# Point mutations in a minibinder against a bacterial cysteine methyltransferase

Target cysteine methyltransferase: MIARELILETVMRIPEGRVATYGQVARAAGLPGRARLVGKSLRGLGAESIVPWQRVLGAGGRISIPDAQTARLQRDLLQDEGVRFSGKRVLLAGQLWDEGLDD

Starting 67-residue minibinder: SREETIAAYEDQVGRLPLLEALKEFIMASMDETTEEGREEIRRFREDYERNAAREFAFIARLKAEIE

Modelled complex:
Amino acid sequence: MIARELILETVMRIPEGRVATYGQVARAAGLPGRARLVGKSLRGLGAESIVPWQRVLGAGGRISIPDAQTARLQRDLLQDEGVRFSGKRVLLAGQLWDEGLDD
Amino acid sequence: SREETIAAYEDQVGRLPLLEALKEFIMASMDETTEEGREEIRRFREDYERNAAREFAFIARLKAEIE
């Protein structure tokens, strides 16, 4: 599969209620170091895609989407899934997907 | 603009066959002979169907905006 397809497949595997960082998705997709490509691939989908893009976050649990409306949607969708926040950041402890971890 | 809406509509619709193929590929990788695998398939399918309903609603809104 080409890189975009690997990334979309990987994101689709993230379970509801779990989250992953861009770097974690890149590693799980077999593309270590390609976190920017993950971001690019997800931005091309549109906000209401079947692909659960909302489960992918910046380092430290940061919602890093520059468009304010889309960033609010990401927070809302994650809260609907039971994902917990501390301030503006997702609490990663206990909520990270267990694939593609840096070790 | 109307041109941007048409382009978004065509892009969303054109992507559906890829997403359906990825869904089938992912599900085929899960082991339906174990209870763990069957639960994994159930959760994935339910999640996919929820997300699909959201995308189909968006596609319908784009189509209405073109008209």
């Amino acid at each position: 599969m080409i890189a975009r397809e690997l990334i979309l497949e990987t994101v689709m595997r993230i379970p509801e209620g779990r989250v992953a960082t861009y770097g974690q998705v890149a590693r799980a997709a077999g593309l270590p170091g390609r976190a920017r490509l993950v971001g690019k691939s997800l931005r091309g989908l549109g906000a209401e895609s079947i692909v659960p893009w909302q489960r992918v976050l910046g380092a430290g649990g940061r919602i890093s989407i520059p468009d304010a409306q889309t960033a609010r949607l990401q927070r809302d969708l994650l809260q609907d899934e039971g994902v917990r926040f501390s301030g503006k950041r997702v609490l990663l402890a206990g909520q990270l997907w267990d694939e593609g971890l840096d070790d | 603009s109307r041109e941007e809406t048409i382009a978004a509509y065509e892009d969303q619709v054109g992507r559906l066959p890829l997403l359906e193929a990825l869904k089938e590929f992912i599900m085929a990788s899960m082991d339906e002979t174990t209870e763990e695998g069957r639960e994994e398939i159930r959760r994935f399918r339910e999640d996919y169907e929820r997300n699909a309903a959201r995308e189909f609603a968006f596609i319908a809104r784009l189509k209405a905006e073109i008209e």

The site on the target combined a helical face bearing Glu5, Leu8, Glu9, Met12 and Arg13 with a second stretch running from Gly44 to Arg55, which included a loop carrying Glu48, Ser49, Ile50 and Val51. The binder met this surface with its helices 1 and 2. All structures and binding effects below were predicted by a model, and experiments might show something different. Each design was made from, and compared with, the best one so far, called the baseline.

## 1. Phenylalanine 25 to arginine

The predicted grip on the target tightened when binder phenylalanine 25 became arginine. On helix 1, the ring had rested against the target's Met1 and Glu9, whereas arginine formed a salt bridge with Glu9. A positive partner probably suited that carboxylate better than a nonpolar ring did. The mutation was carried forward.

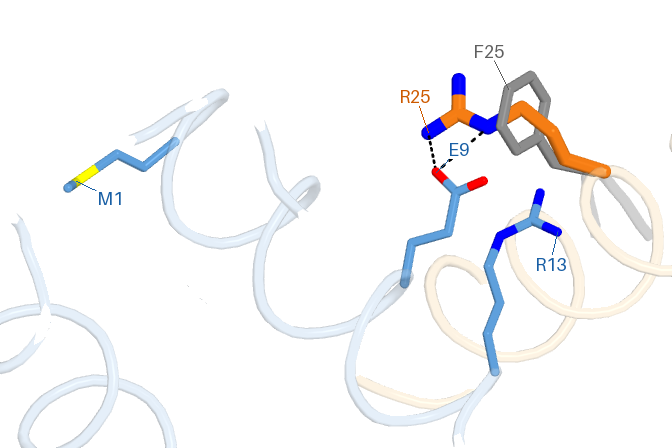
Phenylalanine 25 to arginine near target Met1, Glu9 and Arg13, with the old side chain gray, the new one orange and target residues blue. Each close-up shows one of several predicted models, with close polar atoms joined by dashes; only those that persist from model to model count as bonds in the text.

## 2. Aspartate 47 to glutamine

Mutating aspartate 47 to glutamine brought a decline in predicted binding. Asp47, on helix 2, had formed a salt bridge with target Arg55 while lying near the like-charged target Glu16. Glutamine removed that repulsion but offered Arg55 only a hydrogen bond, apparently a poor exchange. The baseline kept Asp47.

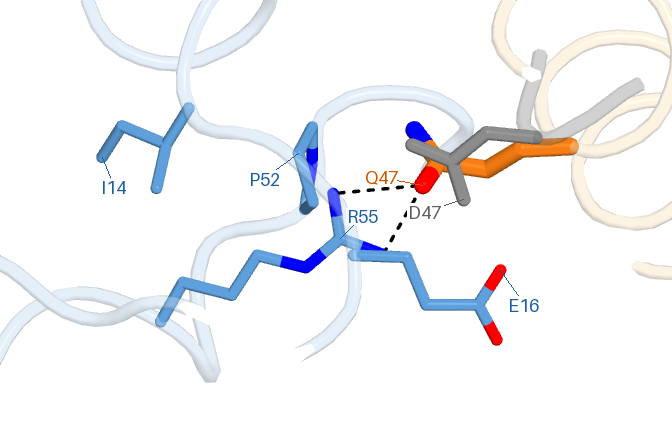
Aspartate 47 to glutamine, with target Glu16 and Arg55.

## 3. Asparagine 51 to aspartate

With asparagine 51 changed to aspartate, the modelled affinity moved sharply downward. Asn51, on helix 2, had lain against target Ile50 and hydrogen-bonded to its backbone. Aspartate kept the packing but lost the bond, and probably paid a penalty for placing a charge against a nonpolar residue. The mutation was dropped.

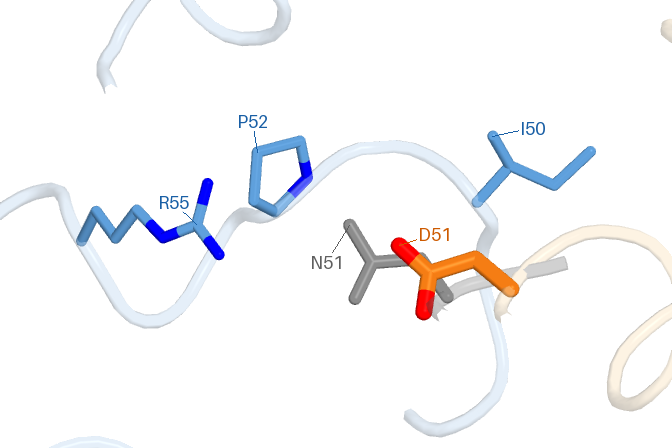
Asparagine 51 to aspartate, with target Ile50, Pro52 and Arg55.

## 4. Asparagine 51 to tryptophan

The computed grip loosened greatly when asparagine 51 became tryptophan. This binder could not be placed reliably on the target, so its contacts were unknown. The bulky indole may not have fitted where asparagine had met target Ile50. Asn51 stayed.

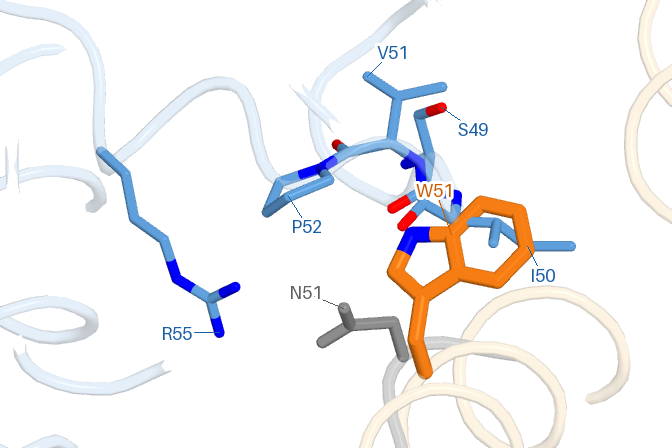
Asparagine 51 to tryptophan, laid onto the baseline's pose, with target Ile50, Pro52 and Arg55.

## 5. Phenylalanine 58 to lysine

Changing phenylalanine 58 to lysine produced no real shift in predicted binding. Either side chain leaned from helix 2 onto target Glu48, and lysine formed no salt bridge despite its complementary charge. Elsewhere, binder Gln12 lost its hydrogen bond to the backbone of target Leu45. The baseline was unchanged.

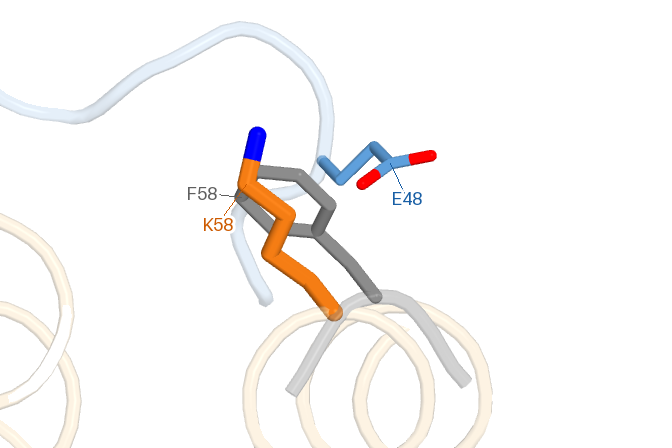
Phenylalanine 58 to lysine, with target Glu48.

## 6. Arginine 61 to lysine

Under the mutation of arginine 61 to lysine, the expected affinity hardly moved. In the baseline, Arg61 on helix 2 formed a salt bridge with target Glu48, while lysine made no lasting contact. The bridge therefore seemed to contribute little, as is common for ion pairs open to water. Arg61 was retained.

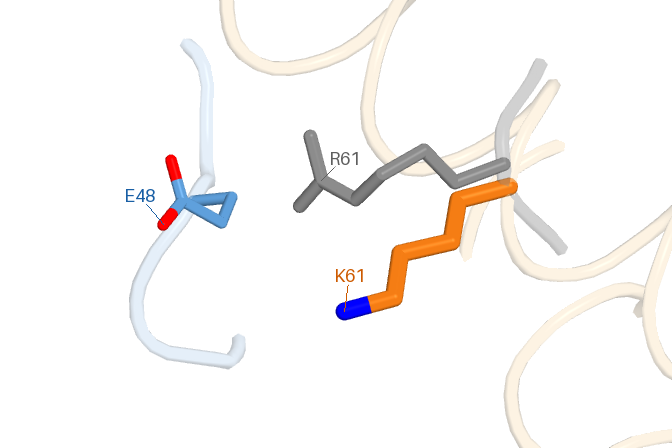
Arginine 61 to lysine, with target Glu48.

## 7. Leucine 19 to phenylalanine

The modelled grip tightened when leucine 19 became phenylalanine. From helix 1, leucine had touched target Ile50 and Val51. The ring preserved those contacts and also reached target Leu45, probably covering this hydrophobic patch more completely. This design, with Arg25 and Phe19, became the baseline.

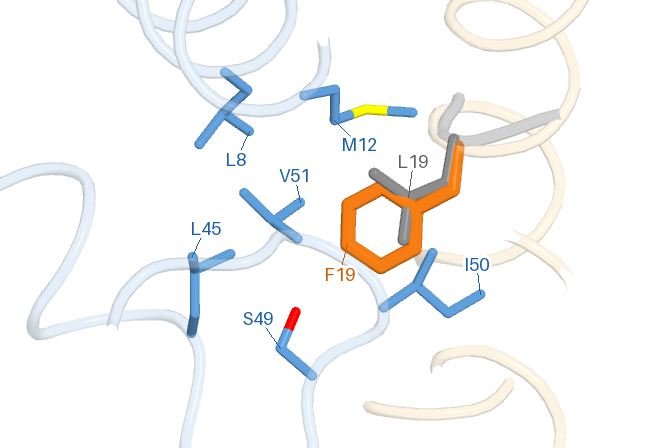
Leucine 19 to phenylalanine, with target Leu45, Ile50 and Val51.

## 8. Aspartate 47 to glutamine

Introducing aspartate 47 to glutamine on the new baseline again gave a decline in predicted binding. This time glutamine hydrogen-bonded to the target's Glu16 backbone and to Arg55, against which it also packed, and binder Arg25 gained contact with target Met1. These additions apparently did not make up for the lost salt bridge to Arg55, and Asp47 stayed.

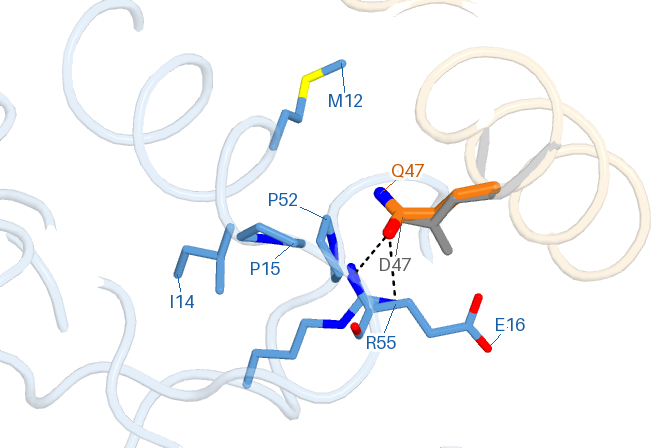
Aspartate 47 to glutamine, with target Ile14, Glu16 and Arg55.

## 9. Alanine 8 to lysine

With alanine 8 changed to lysine, the computed affinity moved upward. Neither residue at this helix 1 position held a steady contact with the target, but other contacts shifted. Binder Gln12 and Arg15 gained hydrogen bonds to the backbone of target Glu48, and Arg15 left both the like-charged target Arg4 and its bond to the Gly44 backbone. Binder Arg25 kept its salt bridge but packed against target Met1 instead of Glu9. The benefit may thus have been indirect, by a route the contacts did not reveal. Lys8 joined the baseline.

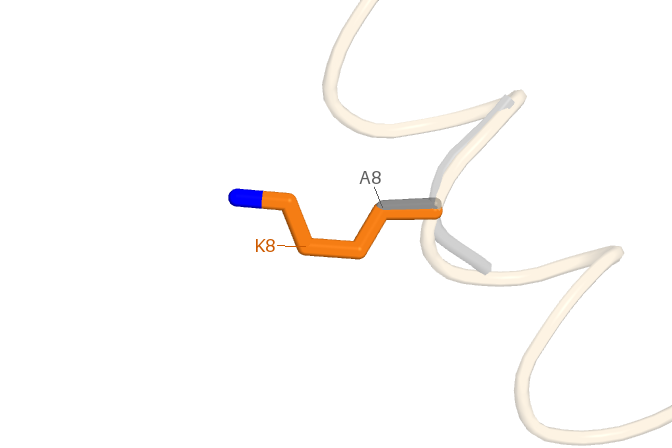
Alanine 8 to lysine, with no target residue close enough to be drawn.

## 10. Asparagine 51 to tyrosine

The predicted grip loosened when asparagine 51 became tyrosine. In this baseline Asn51 simply rested against target Ile50. Tyrosine did likewise, and also lay against target Gln54 and hydrogen-bonded to it and Glu81. However, binder Gln12 and Arg15 lost their bonds to the target's Glu48 backbone, and Arg15 returned to target Arg4 and Gly44. Accommodating the ring may have disturbed the wider fit, and the mutation was dropped.

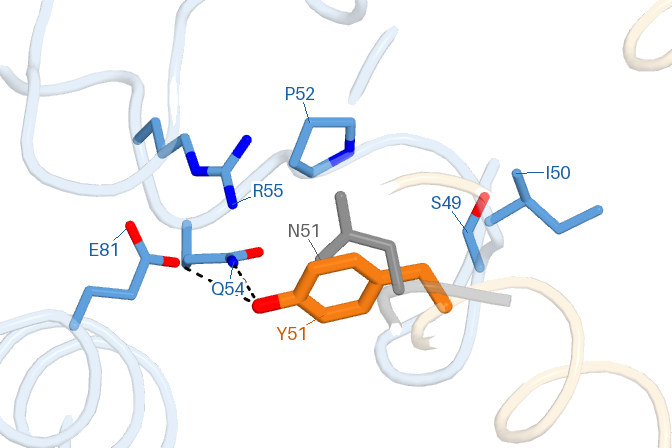
Asparagine 51 to tyrosine, with target Ile50, Gln54 and Glu81.

## 11. Aspartate 47 to glutamate

Mutating aspartate 47 to glutamate led to a decline in modelled binding. Glutamate still paired with target Arg55 and still lay near Glu16, but binder Phe19 lost touch with target Leu45, and the bonds to the target's Glu48 backbone disappeared. Side-chain length therefore seemed to matter as well as charge. Asp47 was kept.

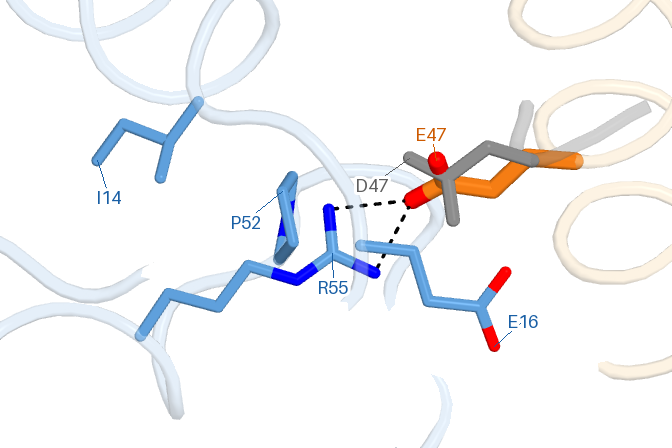
Aspartate 47 to glutamate, with target Glu16 and Arg55.

## 12. Arginine 54 to lysine

Under the mutation of arginine 54 to lysine, the predicted affinity stayed about level. Arg54, on helix 2, had hydrogen-bonded to the target's Ser49 backbone and to Gln54, whereas lysine only grazed target Glu48, Gln54 and Leu77. Those bonds apparently added little net benefit. The baseline stood.

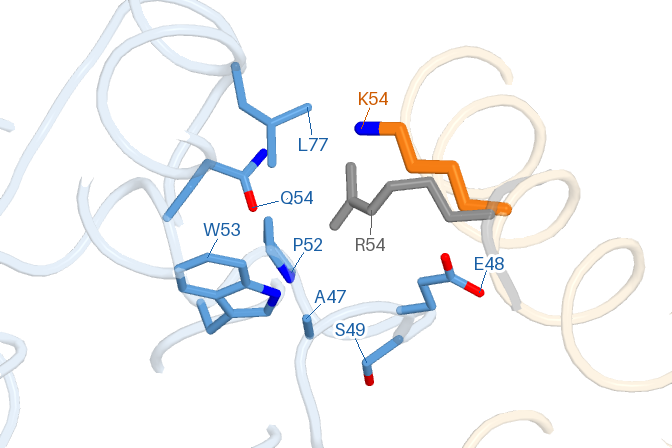
Arginine 54 to lysine, with target Glu48, Ser49, Gln54 and Leu77.

## 13. Leucine 18 to alanine

The expected grip loosened when leucine 18 became alanine. Leucine, on helix 1, had lain against target Glu5, a contact that alanine's methyl group could not maintain. The bonds to the target's Glu48 backbone from binder Gln12 and Arg15 were also lost, although binder Glu55 gained a backbone bond there. The result suggested that even a charged residue can offer useful packing surface. Leu18 remained.

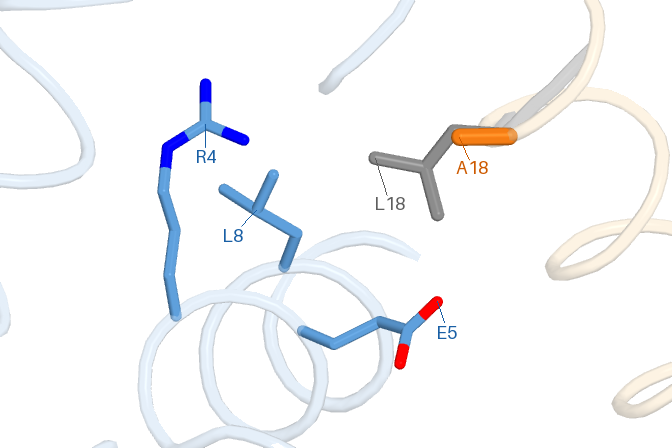
Leucine 18 to alanine, with target Arg4, Glu5 and Leu8.

## 14. Phenylalanine 19 to valine

Changing phenylalanine 19 to valine brought a decline in computed binding. Valine touched target Met12 and Ile50 but no longer reached Leu45 or Val51, and the bonds to the target's Glu48 backbone were lost again. Together with the earlier leucine comparison, this pointed to a patch better filled by a large side chain. Phe19 was retained.

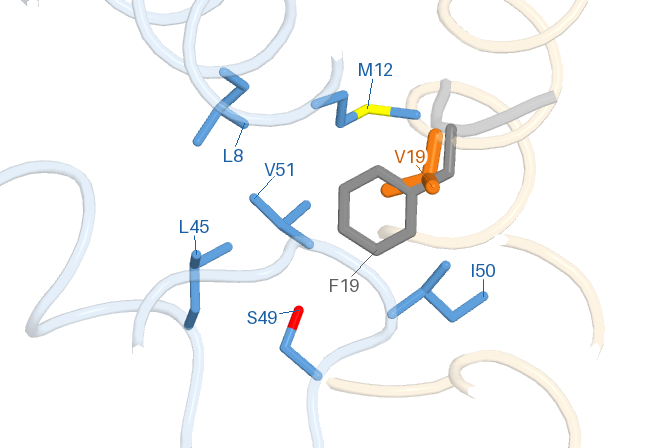
Phenylalanine 19 to valine, with target Met12, Leu45, Ile50 and Val51.

## 15. Arginine 25 to phenylalanine

With arginine 25 returned to phenylalanine, the modelled affinity moved downward. The ring settled against target Met1 and Glu9, giving up the salt bridge, and the bonds to the target's Glu48 backbone also went. This reversal of design 1 supported the value of a positive charge facing Glu9, and Arg25 stayed.

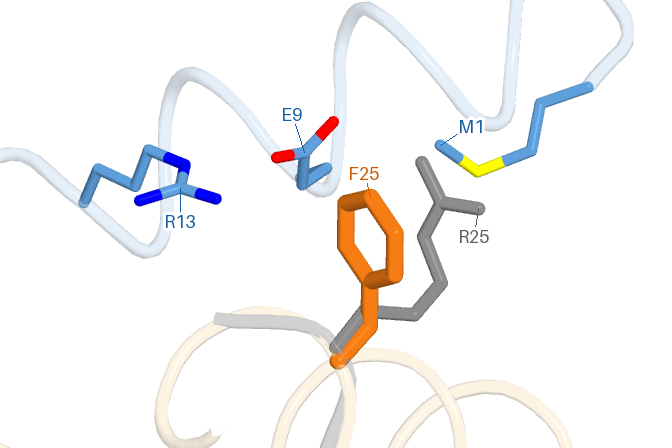
Arginine 25 to phenylalanine, with target Met1, Glu9 and Arg13.

## 16. Aspartate 47 to arginine

The predicted grip loosened greatly when aspartate 47 became arginine. Arginine lay against target Glu16 without forming a salt bridge, and put a positive charge beside target Arg55, aspartate's former partner. Binder Arg15 also lost its hold on target Leu45. Turning attraction into repulsion plausibly explained why this cost more than glutamine or glutamate had. The mutation was dropped.

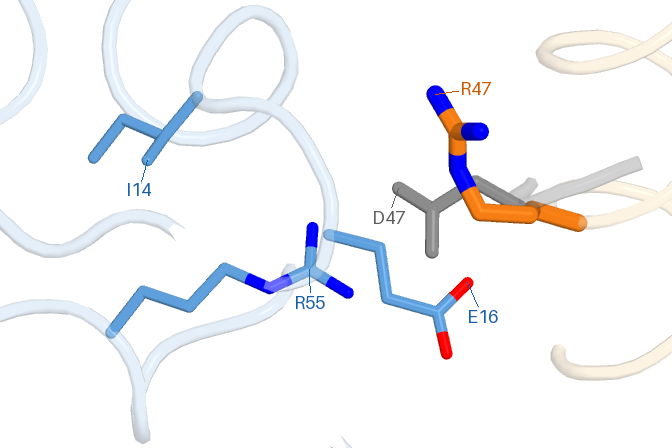
Aspartate 47 to arginine, with target Ile14, Glu16 and Arg55.

## 17. Leucine 22 to arginine

Mutating leucine 22 to arginine produced a steep decline in predicted binding. From helix 1, arginine still contacted target Leu8, Glu9 and Met12, as leucine had, and added a salt bridge with Glu5. Burying a charged side chain beside Leu8 and Met12 probably cost more than the bridge returned. Binder Arg15 also stopped packing against target Leu45, and the bonds to the Glu48 backbone were lost. Leu22 was kept.

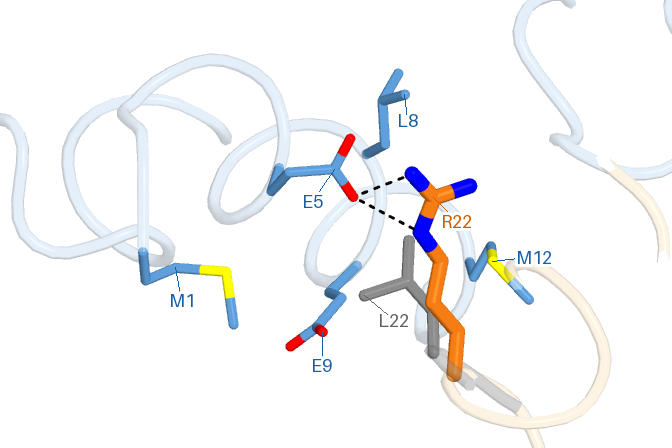
Leucine 22 to arginine, with target Glu5, Leu8, Glu9 and Met12.

## The resulting binder and what the target favors

The best overall was design 9, which combined phenylalanine 25 to arginine, leucine 19 to phenylalanine and alanine 8 to lysine. It was predicted to bind far better than the starting binder, and its interface was modelled with confidence.

Final sequence: SREETIAKYEDQVGRLPLFEALKERIMASMDETTEEGREEIRRFREDYERNAAREFAFIARLKAEIE

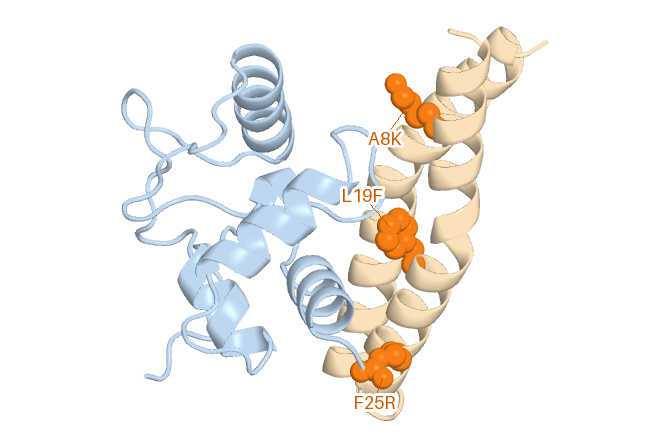
The whole final complex, with the target pale blue, the binder pale orange and the side chains that differ from the start shown as orange spheres.

The predictions favored a hydrophobic center. It was formed by a large aromatic residue at binder position 19 against target Leu45, Ile50 and Val51, and leucine at 22 against target Leu8 and Met12, with leucine at 18 reaching target Glu5. Binder Ile26, Phe44, Tyr48 and Ala52 also packed around target Met12 or Ile50, but were never varied.

Around this center, the predictions favored matched charges: arginine at 25 for target Glu9, and the short, acidic aspartate at 47 for target Arg55. Position 51, beside target Ile50, did best with the small, neutral asparagine. Lysine at 8 helped without a steady contact of its own, possibly through the bonds from binder Gln12 and Arg15 to the target's Glu48 backbone. Positions 54, 58 and 61 each accepted lysine with little effect.

The predictions argued most strongly against arginine at 22 or 47 and aspartate or tryptophan at 51. They also disfavored smaller side chains at 18 and 19, phenylalanine at 25, glutamine or glutamate at 47, and tyrosine at 51, even where such changes added hydrogen bonds.